# Minibinder variants against regulatory protein GemA

Target, regulatory protein GemA: MNAPETVNKKPFPKVPAPSSWDATRKRELGLIHMAKAHLGLSREDYEFVIGKVTGTTKTSAADLTHPERELLLQHFKRMGFKVQAKAGAKPLDSRQHKKLRAMWYALAEVGAVERPDSAIDCDRAVEAWAKRQGNGNKVGHIDALRFADSQQLNWLIEEMKAWGQRVKARID

Starting binder: SPNLMWTEDEADMAMAQYNKFAEEAYQKAQAEARANVMQGGDNLSPEQQAQYEQIYKDYEEKALDKFEDYMEEVAKEKRRAAQ

Predicted structure:
């Protein structure tokens, strides 16, 4: 019996990956280096921007925390780093979806949220917020706005109105 | 200009290439950690844990360096195509 079998095709016992090497961190580091190349930053300018934006002495994105990586990516976006959306992507078109989008812009005007760059980005921001609001108690969890039913969308509209009233946004 | 814009498809391709470099780095880091840290199984001392984490960090930095080189070549090709 000379042929090794399936036992030898299974991986050896794995060393667990460190907690700092998670999927979110990996994606953010890739995007940061893509932004560096897109913006044409020299290594010196890139290291300076890291320290300036994060308020630290760090010069490597690999040493940043998740919040620091988010700050850096937002800064690169303001410097011109953009990924164009796929052709054919469209904003959500129902009356209730349009209402939510309009209310989100009103919240942005008073500084409660970041102003979206497009209607599609606005729908994505509303969706991220909605996932946090749909805790399953009254209308069920909301996984995606395009699949939300009319009762779920109305519940979100009422929640966003209450938020707008708290921050004195002009909600119609 | 085209050289200042990334389509979503181009970004997906770049991220796919980064994921290949990162996977190669994980495999090498795992092999090195096994050879140098795991003689006594999964119960690592604080010093062994630090050594283990440094091995992964070193290989991650190598993967990011490879990705930076790749992205510079992509940028050169985009500039040529725009001429």
């Amino acid at each position: 019996m000379n042929a090794p079998e399936t036992v030898n095709k299974k991986p050896f016992p794995k060393v667990p990956a460190p907690s700092s090497w998670d999927a979110t961190r990996k994606r953010e580091l890739g995007l940061i280096h893509m932004a560096k190349a897109h913006l044409g930053l020299s290594r010196e300018d890139y290291e300076f921007v890291i320290g300036k934006v994060t308020g630290t002495t760090k010069t490597s994105a690999a040493d940043l925390t998740h919040p620091e990586r988010e700050l850096l990516l937002q800064h690169f976006k303001r410097m011109g780093f953009k990924v164009q959306a796929k052709a054919g992507a469209k904003p959500l078109d129902s009356r209730q979806h349009k209402k939510l989008r309009a209310m989100w812009y009103a919240l942005a005007e008073v500084g409660a949220v970041e102003r979206p760059d497009s209607a599609i980005d606005c729908d994505r921001a509303v969706e991220a917020w909605a996932k946090r609001q749909g805790n399953g108690n009254k209308v069920g969890h909301i996984d995606a706005l395009r699949f939300a039913d009319s009762q779920q969308l109305n519940w979100l509209i009422e929640e966003m109105k209450a938020w707008g009233q708290r921050v004195k946004a002009r909600i119609d | 200009s085209p050289n200042l814009m990334w389509t979503e498809d181009e970004a997906d391709m770049a991220m796919a290439q980064y994921n290949k470099f990162a996977e190669e780095a994980y495999q090498k880091a795992q092999a090195e950690a096994r050879a140098n840290v795991m003689q006594g199984g999964d119960n690592l001392s604080p010093e062994q844990q630090a050594q283990y984490e440094q091995i992964y960090k070193d290989y991650e930095e190598k993967a990011l360096d490879k990705f930076e080189d790749y992205m510079e070549e992509v940028a050169k090709e985009k500039r040529r195509a725009a001429q």

All structures and changes in binding described here are predictions, not measurements.

## Trial 1: M5P

In a word, the predicted binding of M5P is better, and by a wide margin over the starting design. In the binder's N-terminal loop, proline rests against target Q84 just as methionine does. The pose shifts, bringing binder Y26 to target A17 and binder F67 to target M34. Proline may help by stiffening the loop. This variant becomes the reference, the best design so far, on which further substitutions are made.

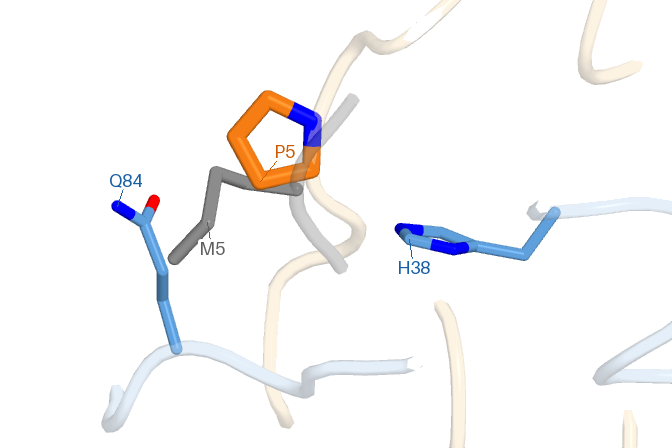
M5P near target H38 and Q84, with the old binder overlaid on the new pose, the old side chain gray, the new one orange and target residues blue. Dashes in these pictures mark polar contacts in a single prediction; a bond that most other predictions lack is treated as absent in the text.

## Trial 2: K20R/E23R

K20R/E23R, when placed in the reference, shifts predicted binding unfavorably. On binder helix 1, K20 has no stable partner and E23 only grazes target W21. R20 reaches target D149, while R23 forms a salt bridge with D149 and a hydrogen bond with target Q151. These added contacts do not explain the decline.

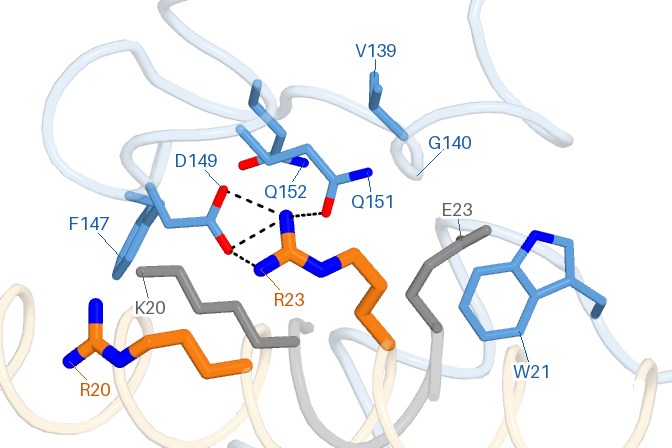
K20R/E23R with target W21, V139, D149 and Q151.

## Trial 3: E23R/Y26F

The computed effect of E23R/Y26F on binding, judged against the reference, is a reduction. Binder R23 again pairs with target D149, and binder F26 keeps the tyrosine's contacts with target A17, P18 and W21. E23R is common to this trial and the previous one, which makes it a suspect, but it is not tested alone.

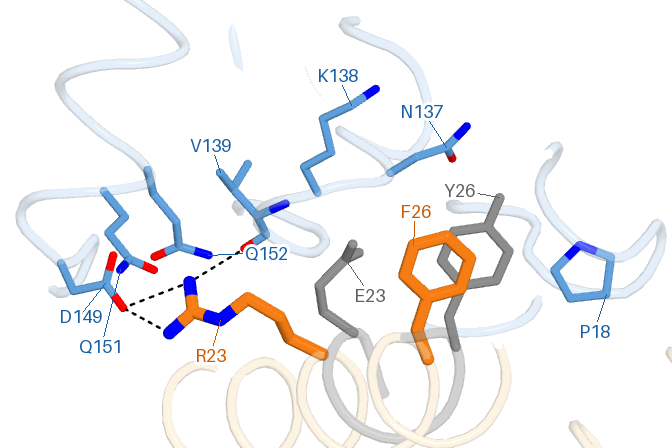
E23R/Y26F with target P18, K138, V139 and D149.

## Trial 4: M15Q

The M15Q variant is predicted to bind far less strongly than the reference. From binder helix 1, methionine lies against target R27, G30, L31 and M34. Glutamine keeps only M34 of these and adds a hydrogen bond to the backbone of target K26. A polar amide appears to be a poor replacement for a hydrophobic chain on this largely nonpolar helix face.

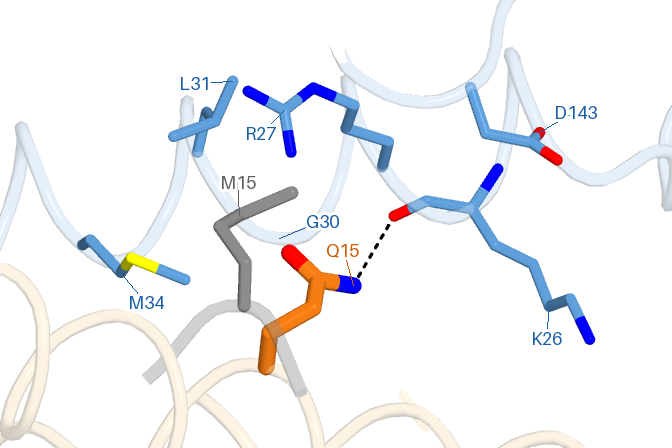
M15Q with target K26, R27, G30, L31 and M34.

## Trial 5: Y56F/L64G

Following Y56F/L64G, the binder is expected to bind about as strongly as before. Both positions lie on binder helix 2. The ring at 56 stays against target P18 and W21, trading S20 for A17. Glycine gives up the leucine's contact with target L29 and most of that with H33, while binder E61 gains target S60 and A62. The reference is unchanged.

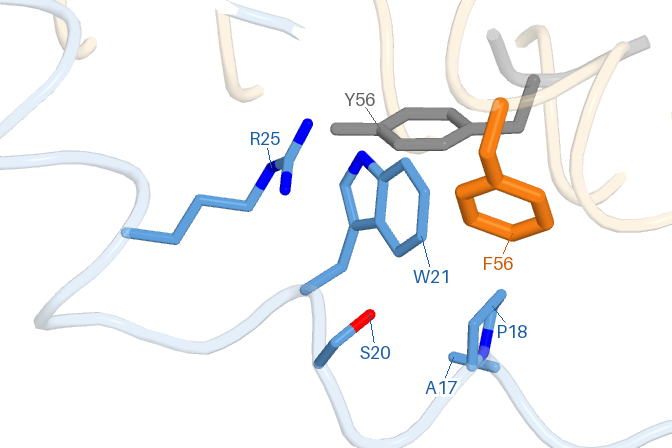
Y56F with target A17, P18, S20 and W21.

## Trial 6: Y56F

Summed up in a word, the prediction for Y56F alone is worse. Without its hydroxyl, the ring keeps target P18 and W21 but exchanges S20 for V15, a small change that does not clearly explain the loss. Since the pairing with L64G is neutral, the binder's L64 side chain seems dispensable, at least alongside F56.

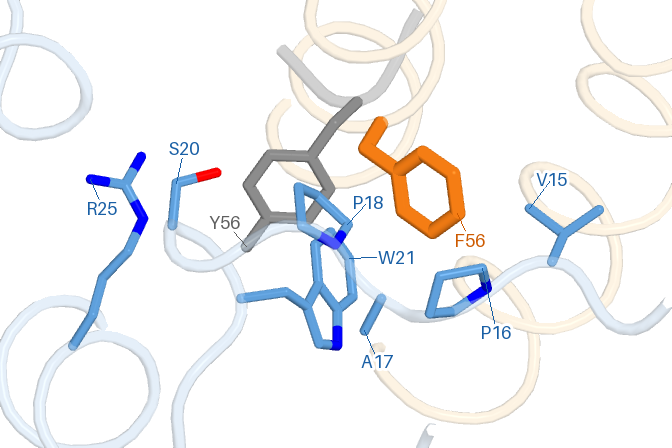
Y56F with target V15, P18, S20 and W21.

## Trial 7: Y56F/E68D/A75Q

Placed in the reference, Y56F/E68D/A75Q shifts modelled binding favorably. On binder helix 2, F56 meets target V15, A17, P18 and W21. The shorter D68 preserves the hydrogen bond to target H33 and the salt bridge to K36, and Q75 just reaches target A37 and H38, where alanine has no lasting contact. Because Y56F alone is unfavorable, the gain probably involves E68D, A75Q or both. All three are carried forward.

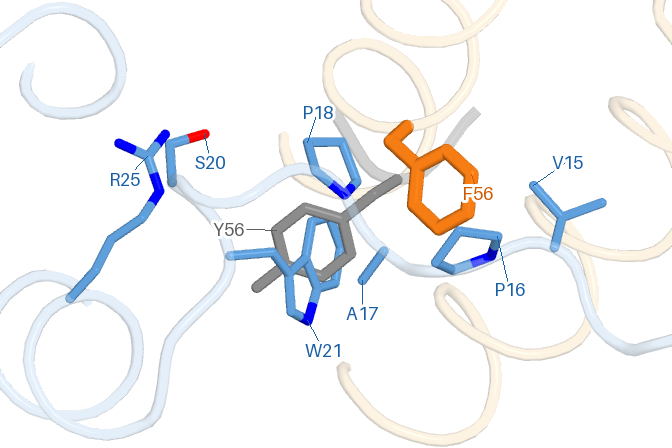
Y56F with target V15, A17, P18 and W21.

## Trial 8: Y26L/A33L

Judged against the reference, the predicted effect of Y26L/A33L on binding is an improvement. On binder helix 1, L26 keeps target W21 and swaps A17 for P18, while position 33 still only brushes target V15. Binder A22 and E23 now also meet W21. The smaller residue at 26 may let the helix settle around this tryptophan, though neither substitution is isolated. Both join the reference.

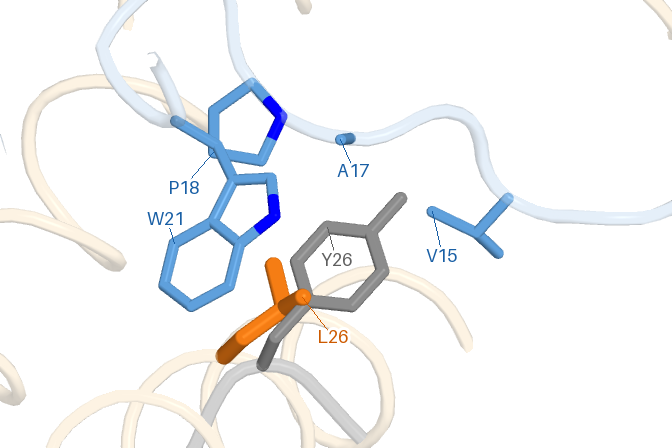
Y26L with target V15, A17, P18 and W21.

## Trial 9: A22Y/D42P/M71W

In the model, the A22Y/D42P/M71W variant seems to bind much less strongly than the reference. Binder Y22 touches target W21 and K26 as alanine does, and loop position 42 remains without a partner. On binder helix 2, M71 spans target H33, M34 and A37, whereas tryptophan retains only A37. Excess bulk at 22 or 71 is a plausible cause, but the proline could also strain its loop.

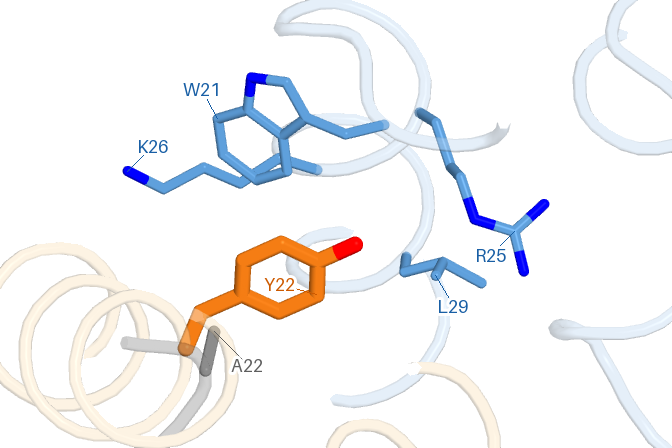
A22Y with target W21, R25, K26 and L29.

## Trial 10: P5R/L26E/E53H

Following P5R/L26E/E53H, computed binding is weaker. Binder R5 puts a positive charge near target K82, which proline contacts without repulsion. Binder E26 brings a charge where leucine covers target P18 and W21, and H53 on binder helix 2 loses the glutamate's hydrogen bonds to target S19 and S20. The pose shifts, and any of the three substitutions could contribute.

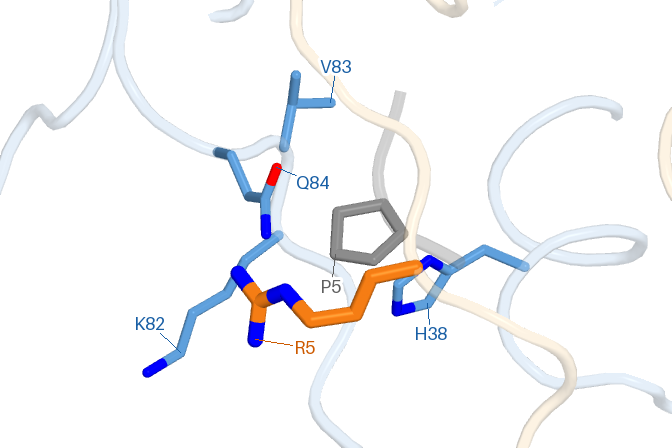
P5R with target H38, K82, V83 and Q84.

## Trial 11: W6Y/E60R

The one-word prediction for W6Y/E60R is worse. In the binder's N-terminal loop, tyrosine keeps the backbone pairing with target Q84 and the contact with M34, trading V83 for H38 and F81. On binder helix 2, E60R replaces a salt bridge to target R25 with two neighboring positive charges. Repulsion is a likely contributor, although the ring change may matter too.

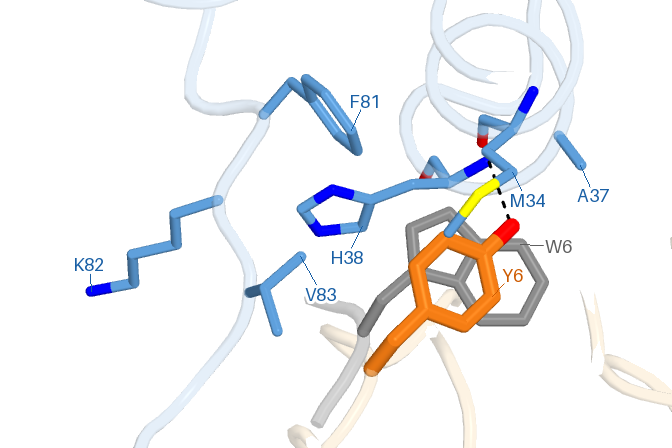
W6Y with target M34, H38, F81 and V83.

## Trial 12: Q30E/E53D/M71L

Q30E/E53D/M71L, when placed in the reference, leaves predicted binding about where it was. Binder E30 still touches target V15 but loses the hydrogen bond to its backbone. Binder D53 holds target S19 while releasing P18 and S20, and binder L71 covers target H33, M34 and A37 as methionine does. These similar side chains seem to be tolerated together, but they are not carried forward.

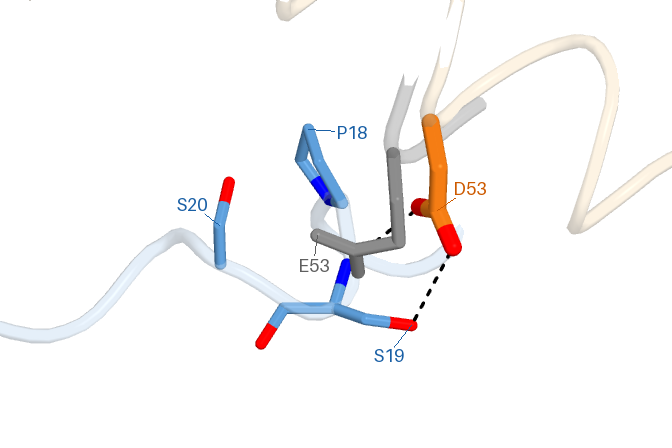
E53D with target P18, S19 and S20.

## Trial 13: F56I/E61L/F67T

The modelled effect of F56I/E61L/F67T, relative to the reference, is a reduction in binding. All three sit on binder helix 2. I56 keeps target P18 and W21 but loses S20. L61 removes a like charge near target D63, along with a hydrogen bond to S60. T67 loses the phenylalanine's hold on target G30, H33 and M34. The lost packing may outweigh any relief from repulsion.

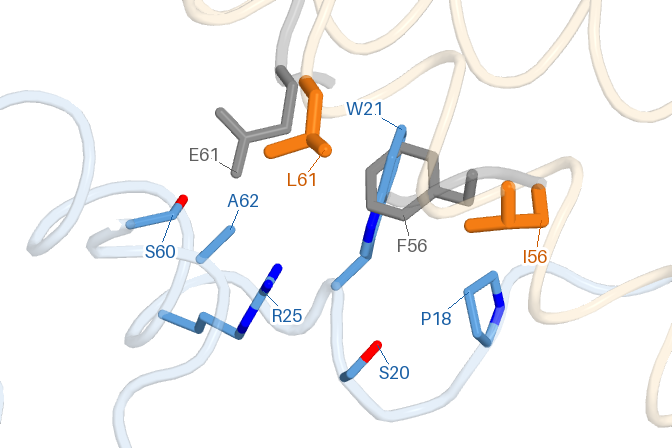
F56I/E61L with target P18, S20, W21, S60 and A62.

## Trial 14: E23K/Y52D/E53Q

The E23K/Y52D/E53Q variant is expected to bind far less strongly than the reference. Y52 on binder helix 2 lies along the target loop from V15 to P18 and hydrogen bonds to the P16 backbone, and aspartate keeps none of this. Binder Q53 loses the bonds to target S19 and S20, and binder K23 leaves target W21. Losing so much of this loop probably explains the drop, though the blame cannot be divided.

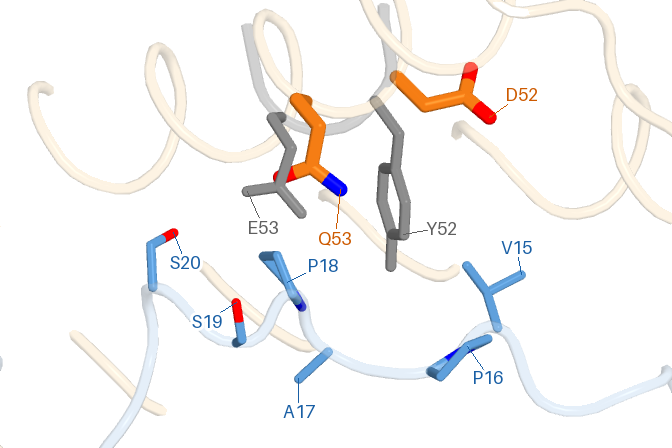
Y52D/E53Q with the target loop from V15 to S20.

## Trial 15: Q30Y

Following Q30Y, the binder is predicted to bind more weakly. From binder helix 1, glutamine touches target V15 and hydrogen bonds to its backbone. Tyrosine gives up both interactions and meets target F12 instead. Since the E30 variant lacks that bond yet holds level, leaving V15 or adding bulk may matter more than the bond itself.

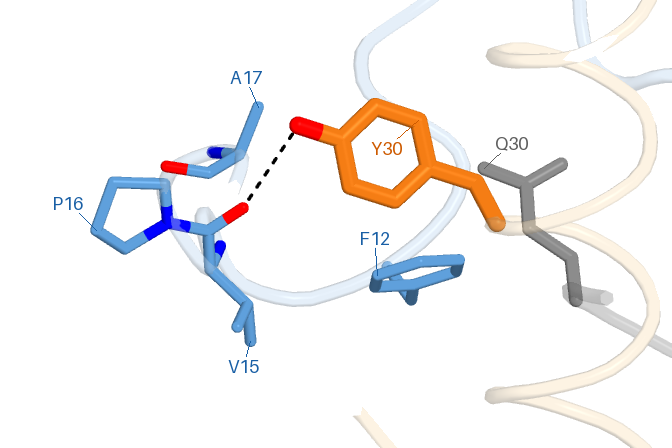
Q30Y with target F12, V15, P16 and A17.

## Overall best: M5P/Y26L/A33L/Y56F/E68D/A75Q

The reference from trial 8 ranks best. It is predicted to bind far better than the start, and its interface is modelled with confidence.

Final binder: SPNLPWTEDEADMAMAQYNKFAEEALQKAQAELRANVMQGGDNLSPEQQAQYEQIFKDYEEKALDKFDDYMEEVQKEKRRAAQ

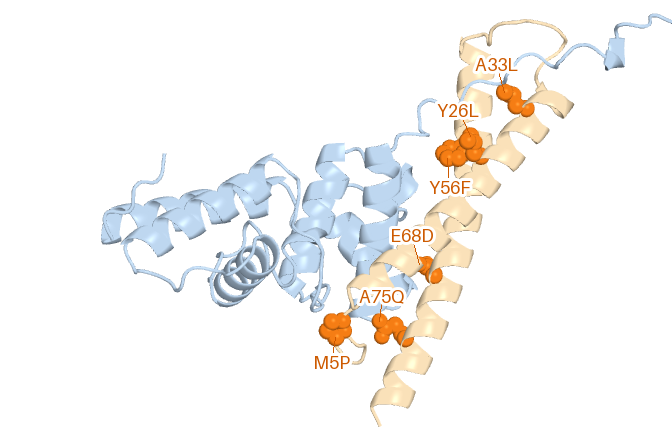
The final complex, with the target pale blue, the binder pale orange and side chains that differ from the start as orange spheres.

## What GemA wants from a binder

Along the target helix bearing G30, H33 and M34, the predictions favor hydrophobic binder residues: methionine at 15, phenylalanine at 67, and methionine or leucine at 71. In the binder's N-terminal loop they favor proline at 5, next to W6 and its backbone pairing with target Q84.

At the target loop from V15 to W21, they favor binder Y52, L26 and an aromatic ring at 56, with glutamine or glutamate at 30 and an acidic hydrogen-bond acceptor at 53. Acidic residues at binder 60 and 68 complement target R25 and K36.

The predictions disfavor a polar amide at binder 15, tyrosine at 30 and Y56F alone. With less certainty, because the substitutions come in groups, they also disfavor positive charge at binder 5, 23 or 60, negative charge at 26 or 52, large rings at 22 or 71, and a small polar residue at 67.